Fitting an antibody to replication factor A protein 3

How does a binder grip a surface where greasy side chains sit beside charged ones? It has to cover the nonpolar patches closely while leaving any polar group it buries with a partner. That is the problem posed by this largely helical site on replication factor A protein 3 from Lipomycetaceae, and our binder is an antibody Fv. Every structure and every verdict on binding here comes from computation, not measurement.

The target sequence: MNADGICPRVNAQYLKPYTESVVRLIGRVTQVNGDTAILDAAGSVTVHSTRDLVFTEGQIFEITGRVNADLSVKALDGINHGSDGNMDNVNKMVELVQRHKAFYYNI

The starting Fv: VH: EVQLVESGGGVVQPGRSLRLSCAASGFNSDDYGMHWVRQAPGKGPEWVAVIIYLIGFKHSADSVKGRFTISRDNSFNTLYLQMNSLGPEDTAVYYCARENDPEDPYSPWLSFGFWGQGTLVTVSS VL: QSVLTQPPSVSGAPGQRVTISCTGSSSLNLALVYVHWYQQLPGRAPKLLIFDDNKRPSGVPDRFSGSKSGTSASLAITGLQTEDEAYYYCQSFDNSLTALVFGGGTKVTVL

Predicted complex (target, then binder):
Amino acid sequence: MNADGICPRVNAQYLKPYTESVVRLIGRVTQVNGDTAILDAAGSVTVHSTRDLVFTEGQIFEITGRVNADLSVKALDGINHGSDGNMDNVNKMVELVQRHKAFYYNI
Amino acid sequence: EVQLVESGGGVVQPGRSLRLSCAASGFNSDDYGMHWVRQAPGKGPEWVAVIIYLIGFKHSADSVKGRFTISRDNSFNTLYLQMNSLGPEDTAVYYCARENDPEDPYSPWLSFGFWGQGTLVTVSS
Amino acid sequence: QSVLTQPPSVSGAPGQRVTISCTGSSSLNLALVYVHWYQQLPGRAPKLLIFDDNKRPSGVPDRFSGSKSGTSASLAITGLQTEDEAYYYCQSFDNSLTALVFGGGTKVTVL
């Protein structure tokens, strides 16, 4: 059984409780502006890149990052999953993990 | 209309095995944590196990760990509880339960809004 | 025994108010978790009566209410009626057990 006890899985709906925490965010890049990007993850999330992380519009990224007070995310690491993916399924999985966080974050 | 129907209960001897089924209808069980809860005669309910199929999560109470396995087959909306090495302490009505829908985005799904009518398991010599 | 402790019984006359307490063991601080309440009529499955401390599902009369103060949770039944004679259980999540837990139950008797 796999528990997400290291980094909570979030999307735009679940960022607020995790300010100043490191989280795992999966979203599709909708806009790239220099060292920032907008990801769609059941809502828009502003992500600030590291020097080594290059965002590409249309691609699904998995971000490990710190949630800022303004609910933007500072990326610490990222994985590009390509353009082929179903964000509806990803967001449903986040919802299930968050709704059952007592089991996940206490194991 | 949400419906849960348990089956497979009966009288078995200690050390034997039994498999319970729960047929769900009116909702997609992939979208919820689905649970087994048992109630021994004259006692309060005891949570047994949860499956959250879509995220591949299973967890069970310490009292049944290693002996009971919650699962689903390839047909969706039917859950199982495989019960091995049964003892007298496992005598109970076994309920299938679905979590209540939460009213706020931060509320965990840890209450049971829907229950089947239960199936009785009696472990007796 | 039970992680959640309830009195074994309470009683009241029709029209009166009764309360049922639920307290956690030393490892379960109810101030930090939600508490839920169930009504169980004889021979029936439990029915969710109160969830998330104080919320009523559709169809539950407003004479049932839940509250929580400090580490103790309470179910109140006002305007007690004969059909309220049942067992009542509190339920929560125990982090130390990584498990959902129920109280041992309280029989409400209507005199």
């Amino acid at each position: 059984m796999n528990a997400d006890g290291i980094c909570p899985r979030v999307n735009a709906q679940y960022l607020k409780p995790y300010t100043e925490s490191v989280v795992r965010l999966i979203g599709r890049v909708t806009q790239v502006n220099g060292d920032t990007a907008i990801l769609d993850a059941a809502g828009s999330v502003t992500v600030h890149s590291t020097r080594d992380l290059v965002f590409t519009e249309g691609q699904i990224f998995e971000i490990t990052g710190r949630v800022n007070a303004d609910l933007s995310v500072k990326a610490l690491d990222g994985i590009n999953h390509g353009s082929d993916g179903n964000m509806d399924n990803v967001n449903k999985m986040v919802e299930l993990v968050q709704r059952h966080k007592a089991f996940y974050y206490n194991i | 209309e949400v419906q849960l129907v348990e089956s497979g209960g009966g009288v078995v001897q200690p050390g034997r095995s039994l498999r319970l089924s729960c047929a769900a209808s009116g909702f997609n069980s992939d979208d919820y944590g689905m649970h087994w809860v048992r109630q021994a005669p004259g006692k309060g309910p005891e949570w047994v196990a949860v499956i959250i199929y879509l995220i591949g999560f299973k967890h069970s109470a310490d009292s049944v760990k290693g002996r009971f396995t919650i699962s689903r087959d390839n047909s969706f909306n039917t859950l199982y509880l495989q019960m091995n090495s049964l003892g007298p302490e496992d005598t109970a009505v076994y309920y299938c339960a679905r979590e209540n829908d939460p009213e706020d985005p931060y509320s965990p799904w840890l209450s049971f809004g829907f229950w089947g009518q239960g199936t009785l398991v009696t472990v007796s010599s | 025994q039970s992680v959640l402790t309830q009195p074994p019984s309470v009683s009241g006359a029709p029209g009166q108010r009764v309360t049922i307490s639920c307290t956690g063991s030393s490892s379960l601080n109810l101030a930090l978790v939600y508490v839920h309440w169930y009504q169980q009529l004889p021979g029936r499955a439990p029915k969710l009566l109160i969830f998330d401390d104080n919320k009523r599902p559709s169809g539950v009369p407003d004479r049932f209410s839940g509250s929580k103060s400090g580490t103790s949770a309470s179910l109140a039944i006002t305007g007690l009626q004969t059909e309220d004679e049942a067992y009542y259980y509190c339920q929560s999540f125990d982090n130390s057990l990584t498990a959902l837990v129920f109280g041992g139950g309280t029989k409400v008797t209507v005199l």

Binder residues carry H: for the heavy chain or L: for the light chain, and target residues have no prefix. Numbering is sequential along each chain and follows no antibody scheme. Each variant is made from the running best, initially the starting Fv, and compared with it.

What does H:G33N do to binding? H:Gly33, in CDR-H1, only grazes His100. Predicted binding suffers badly, and the swap is dropped. The variant has no reliable placement on the target, so there are no new contacts to read. Glycine may be needed here because there is little room for a side chain.

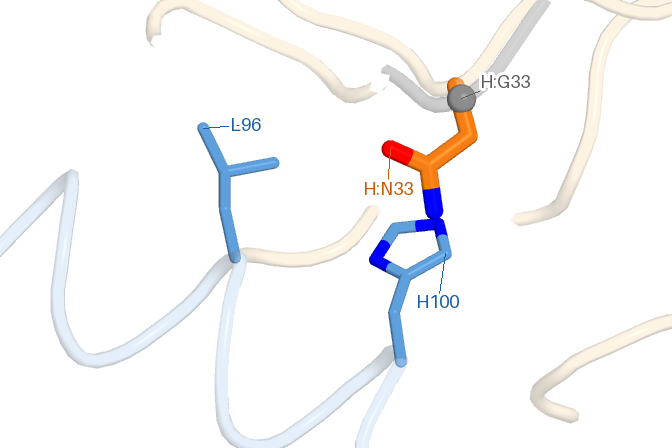
H:G33N laid onto the earlier pose near Leu96 and His100, with the old side chain gray, the new one orange and target residues blue. Each close-up shows one of several predicted models, with close polar atoms joined by dashes; the description keeps to bonds found in a majority of the models.

If we introduce H:D30Y + H:Y32I + H:Y106W, should we expect improvement? H:Asp30 and H:Tyr32 in CDR-H1 brush Leu96, while H:Tyr106 in CDR-H3 rests against Tyr14 and Pro17. No, expect a steep decline. The modelled complex becomes uncertain, and the blame cannot be assigned among the three swaps. None is kept.

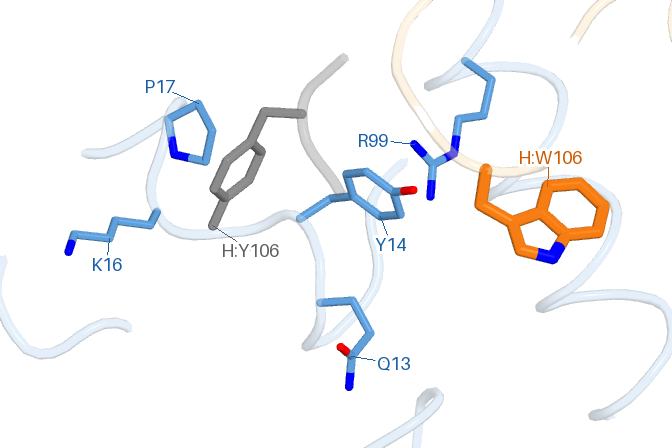
H:Y106W laid onto the earlier pose, with Tyr14, Pro17 and Arg99.

Should we worry that H:F57P + H:Y106V + L:F93M might wreck binding? H:Phe57 in CDR-H2 lies against Phe103, Tyr104 and Ile107, H:Tyr106 against Tyr14 and Pro17, and L:Phe93 in CDR-L3 against Ala102 and Phe103. Yes, binding is predicted to worsen greatly, and the set is discarded. No dependable pose emerges. Removing three aromatic rings plausibly strips away too much packing, and proline may also distort its loop.

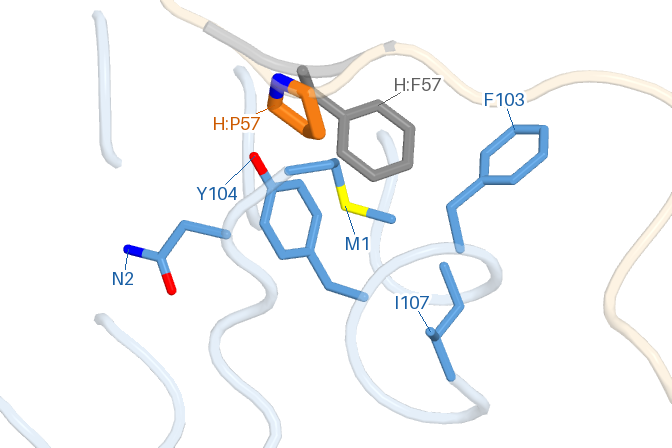
H:F57P laid onto the earlier pose, with Phe103, Tyr104 and Ile107.

Where does H:Y106W + H:L110R + L:F93Y land relative to the running best? H:Tyr106 covers Tyr14 and Pro17, H:Leu110 in CDR-H3 meets Phe103, and L:Phe93 meets Ala102 and Phe103. It is predicted to land far below, so the starting Fv stays. Its docking is unresolved. Arginine could be bringing charge into a nonpolar pocket, or tryptophan could be too bulky, but neither is tested alone.

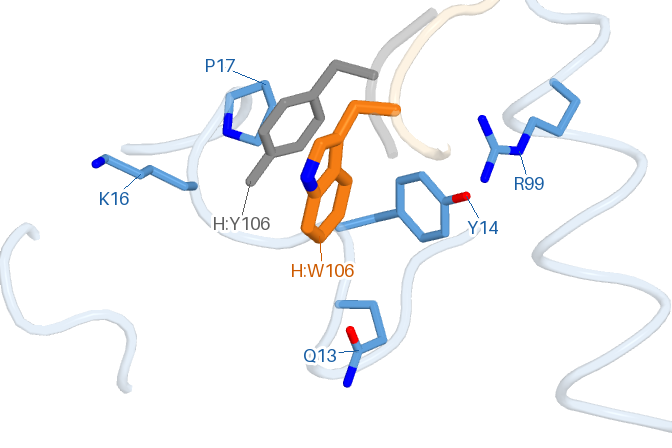
H:Y106W from this variant laid onto the earlier pose, with Tyr14, Pro17 and Arg99.

How does H:F57Y affect binding? The original ring contacts Phe103, Tyr104 and Ile107. Predicted binding improves, and this variant becomes the running best. H:Tyr57 gives up Ile107 but still packs against Phe103 and Tyr104, and it adds a hydrogen bond to the backbone of Phe103. The likely advantage is a hydroxyl that anchors the ring while preserving most of its nonpolar contact.

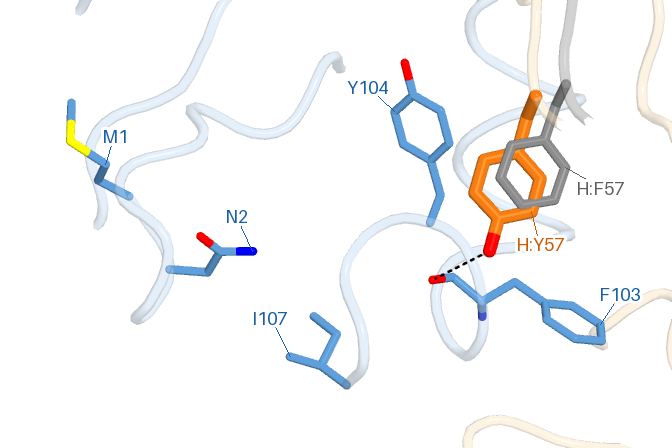
H:F57Y beside Phe103, Tyr104 and Ile107.

Would we expect H:Y57E to improve the binder? H:Tyr57 supplies that backbone hydrogen bond and the packing against Phe103 and Tyr104. No, a sharp decline is expected, and tyrosine stays. The variant cannot be placed with confidence. Glutamate lacks the ring and would put a negative charge against aromatic neighbours, so polarity alone seems insufficient here.

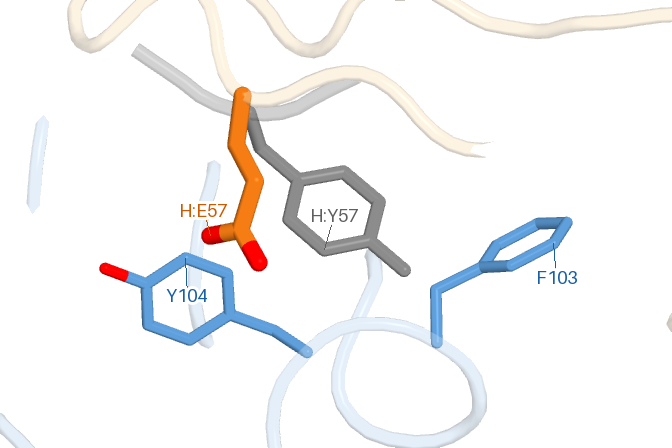
H:Y57E laid onto the earlier pose, with Phe103 and Tyr104.

Is there reason to fear that H:Y32P might spoil binding? H:Tyr32 makes only glancing contact with Leu96. Yes, predicted binding is much worse, and the swap is left behind. No trustworthy complex results. So faint a contact hardly explains the loss; proline may instead disturb the shape of CDR-H1.

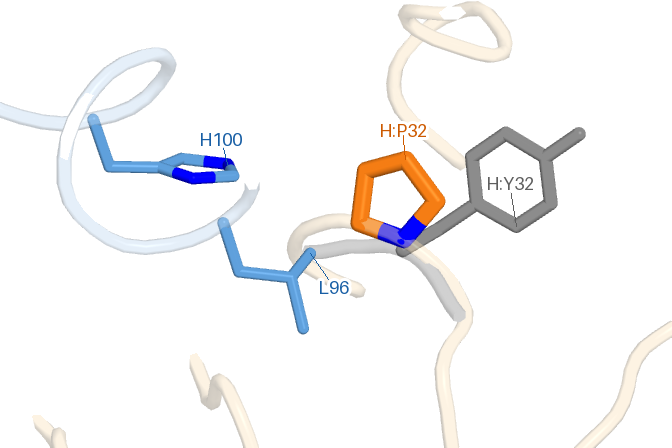
H:Y32P laid onto the earlier pose, with Leu96 and His100.

Where does H:L54Y + H:P102H + H:L110V fall against the running best? H:Leu54 in CDR-H2 leans on Lys92 and Leu96, H:Pro102 in CDR-H3 on Arg99, and H:Leu110 on Phe103. The prediction puts it above, and all three swaps carry forward. H:Tyr54 hydrogen-bonds to Asn89 and lies across Lys92, Met93 and Leu96. H:His102 keeps the packing on Arg99 and adds a hydrogen bond to it, while the shorter H:Val110 leaves Phe103 and just brushes His100. The added polar contacts may account for the gain, but no single swap can claim it.

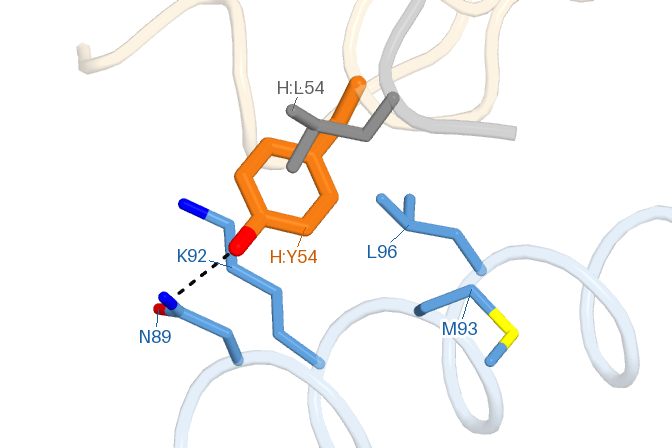
H:L54Y beside Asn89, Lys92, Met93 and Leu96.

What is the effect of H:I55Y on binding? H:Ile55 in CDR-H2 nestles among Met93, Leu96, Val97 and Tyr104. Predicted binding suffers heavily, so isoleucine stays. The tyrosine keeps Val97 and Tyr104 and reaches Arg9, with both packing and a hydrogen bond, but loses Met93 and Leu96. Elsewhere, H:Pro105 gains a backbone hydrogen bond to Tyr14, and H:Tyr54 loses its bond to Asn89. The ring is probably too long for this hydrophobic patch, and the new bonds apparently cannot make up for the poorer fit.

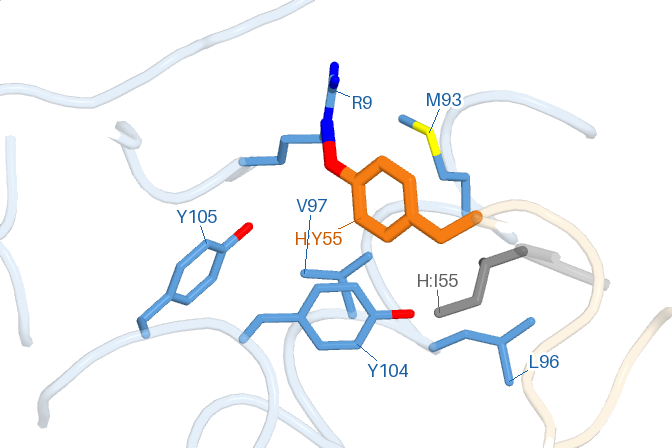
H:I55Y with Arg9, Met93, Leu96, Val97 and Tyr104.

If we make H:E99A, should the binder improve? H:Glu99 in CDR-H3 presses against His100 and hydrogen-bonds to it. No, expect a large decline, so glutamate is retained. The model finds no convincing pose. Alanine can neither reach as far nor accept a side-chain hydrogen bond, which probably leaves His100 without its partner.

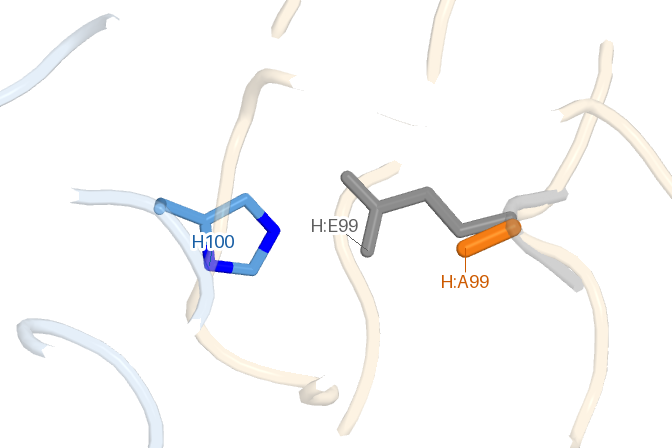
H:E99A laid onto the earlier pose, with His100.

Should we be concerned that H:Y54Q + H:P105A + L:F93K might harm binding? H:Tyr54 bonds to Asn89 and covers Lys92, Met93 and Leu96. H:Pro105 in CDR-H3 skims Tyr14, and L:Phe93 contacts Ala102 and Phe103. Yes, binding is predicted to fall steeply, and none of the swaps is kept. The pose is too uncertain to interpret. Trading two rings for flexible polar chains may cost packing, though the individual effects are unknown.

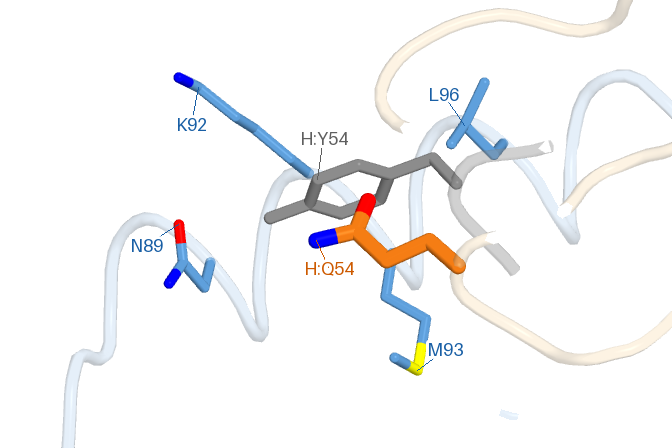
H:Y54Q with Asn89, Lys92, Met93 and Leu96.

Where does H:H102Y stand relative to the running best? H:His102 lies against Arg99 and hydrogen-bonds to it. The two are predicted to be about on par, and histidine stays. Tyrosine still packs on Arg99 but makes its hydrogen bonds to Tyr14 and Glu95 instead. The exchange seems roughly even, suggesting that either polar ring suits this position.

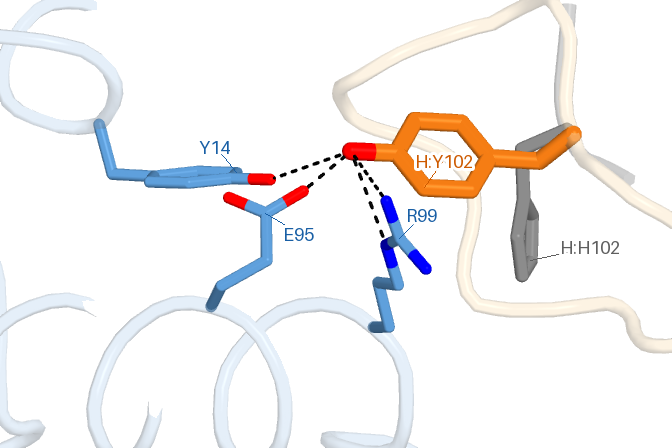
H:H102Y with Tyr14, Glu95 and Arg99.

How does binding respond to H:G33F? H:Gly33 sits just within reach of His100. Predicted binding suffers severely, and glycine remains. No credible docking is found. Since a polar amide and a nonpolar ring both fare badly, the likely constraint is space, or a backbone shape that favors glycine.

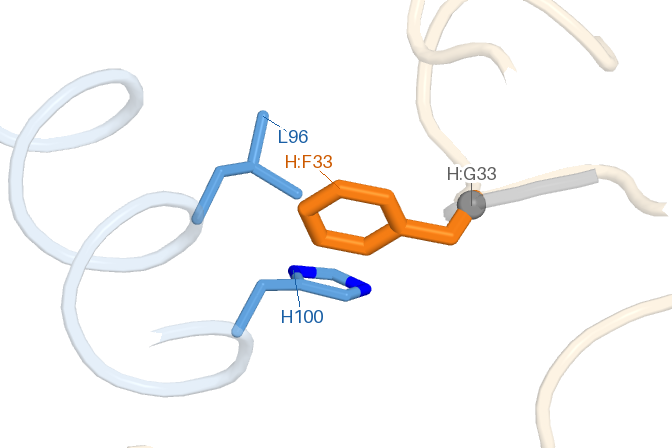
H:G33F laid onto the earlier pose, with Leu96 and His100.

If we introduce L:F93Y alone, should we expect a better binder? L:Phe93 rests on Ala102 and Phe103. Yes, improvement is expected, and the swap is kept. L:Tyr93 holds both contacts and adds a hydrogen bond to the backbone of Ala102, although L:Thr98 loses its packing on Phe103. As at H:57, a hydroxyl probably secures a ring that already fits. The earlier loss with H:Y106W + H:L110R + L:F93Y may therefore stem from the other swaps, though that variant also had a different parent.

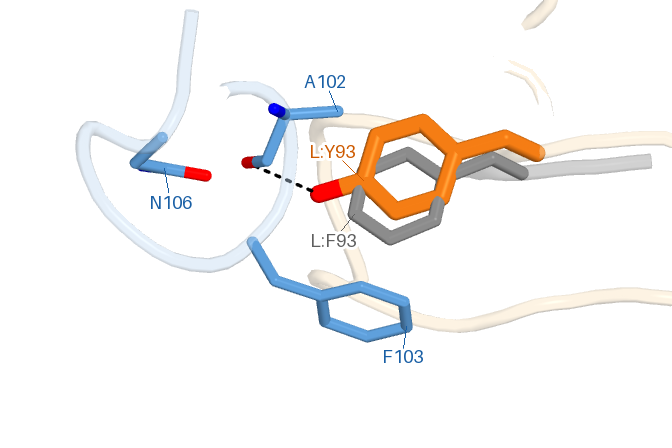
L:F93Y beside Ala102, Phe103 and Asn106.

The best design overall carries H:L54Y + H:F57Y + H:P102H + H:L110V + L:F93Y. It is predicted to bind far better than the starting Fv, with a confidently modelled interface.

The final Fv: VH: EVQLVESGGGVVQPGRSLRLSCAASGFNSDDYGMHWVRQAPGKGPEWVAVIIYYIGYKHSADSVKGRFTISRDNSFNTLYLQMNSLGPEDTAVYYCARENDHEDPYSPWVSFGFWGQGTLVTVSS VL: QSVLTQPPSVSGAPGQRVTISCTGSSSLNLALVYVHWYQQLPGRAPKLLIFDDNKRPSGVPDRFSGSKSGTSASLAITGLQTEDEAYYYCQSYDNSLTALVFGGGTKVTVL

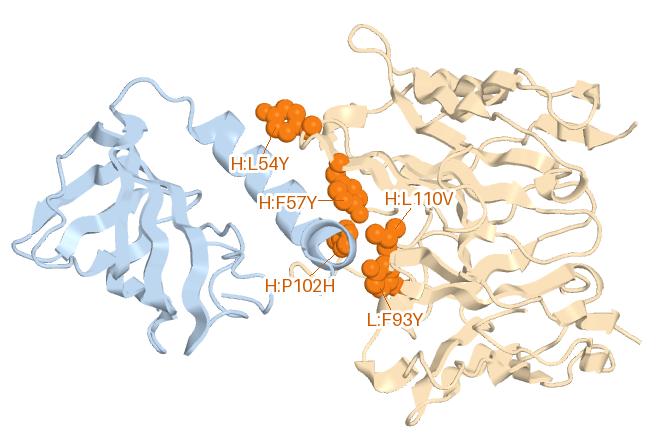
The whole final complex, with the target pale blue, the binder pale orange and the side chains that differ from the start as orange spheres.

What does this target want from a binder? The predictions favor a nonpolar enclosure for Phe103, built from H:Trp47, H:Val50, H:His59 and L:Leu100 together with tyrosines at H:57 and L:93, whose hydroxyls can reach the target backbone. Along the helix, they favor compact hydrophobic side chains such as H:Ile52 and H:Ile55 against Leu96 and its neighbours, and a hydrogen-bonding partner for His100 in H:Glu99. The final model also has H:Tyr54 reaching Asn89, H:Asp31 in a salt bridge with Lys92, and H:Tyr106 against Tyr14 and Pro17, although none of these is tested alone. At H:102, histidine and tyrosine serve about equally against Arg99.

The predictions argue against replacing glycine at H:33 with a larger residue, proline at H:32, a bulky ring at H:55, glutamate at H:57 and trimming H:Glu99 to alanine. They favor an added hydrogen bond when the packing around it is largely preserved.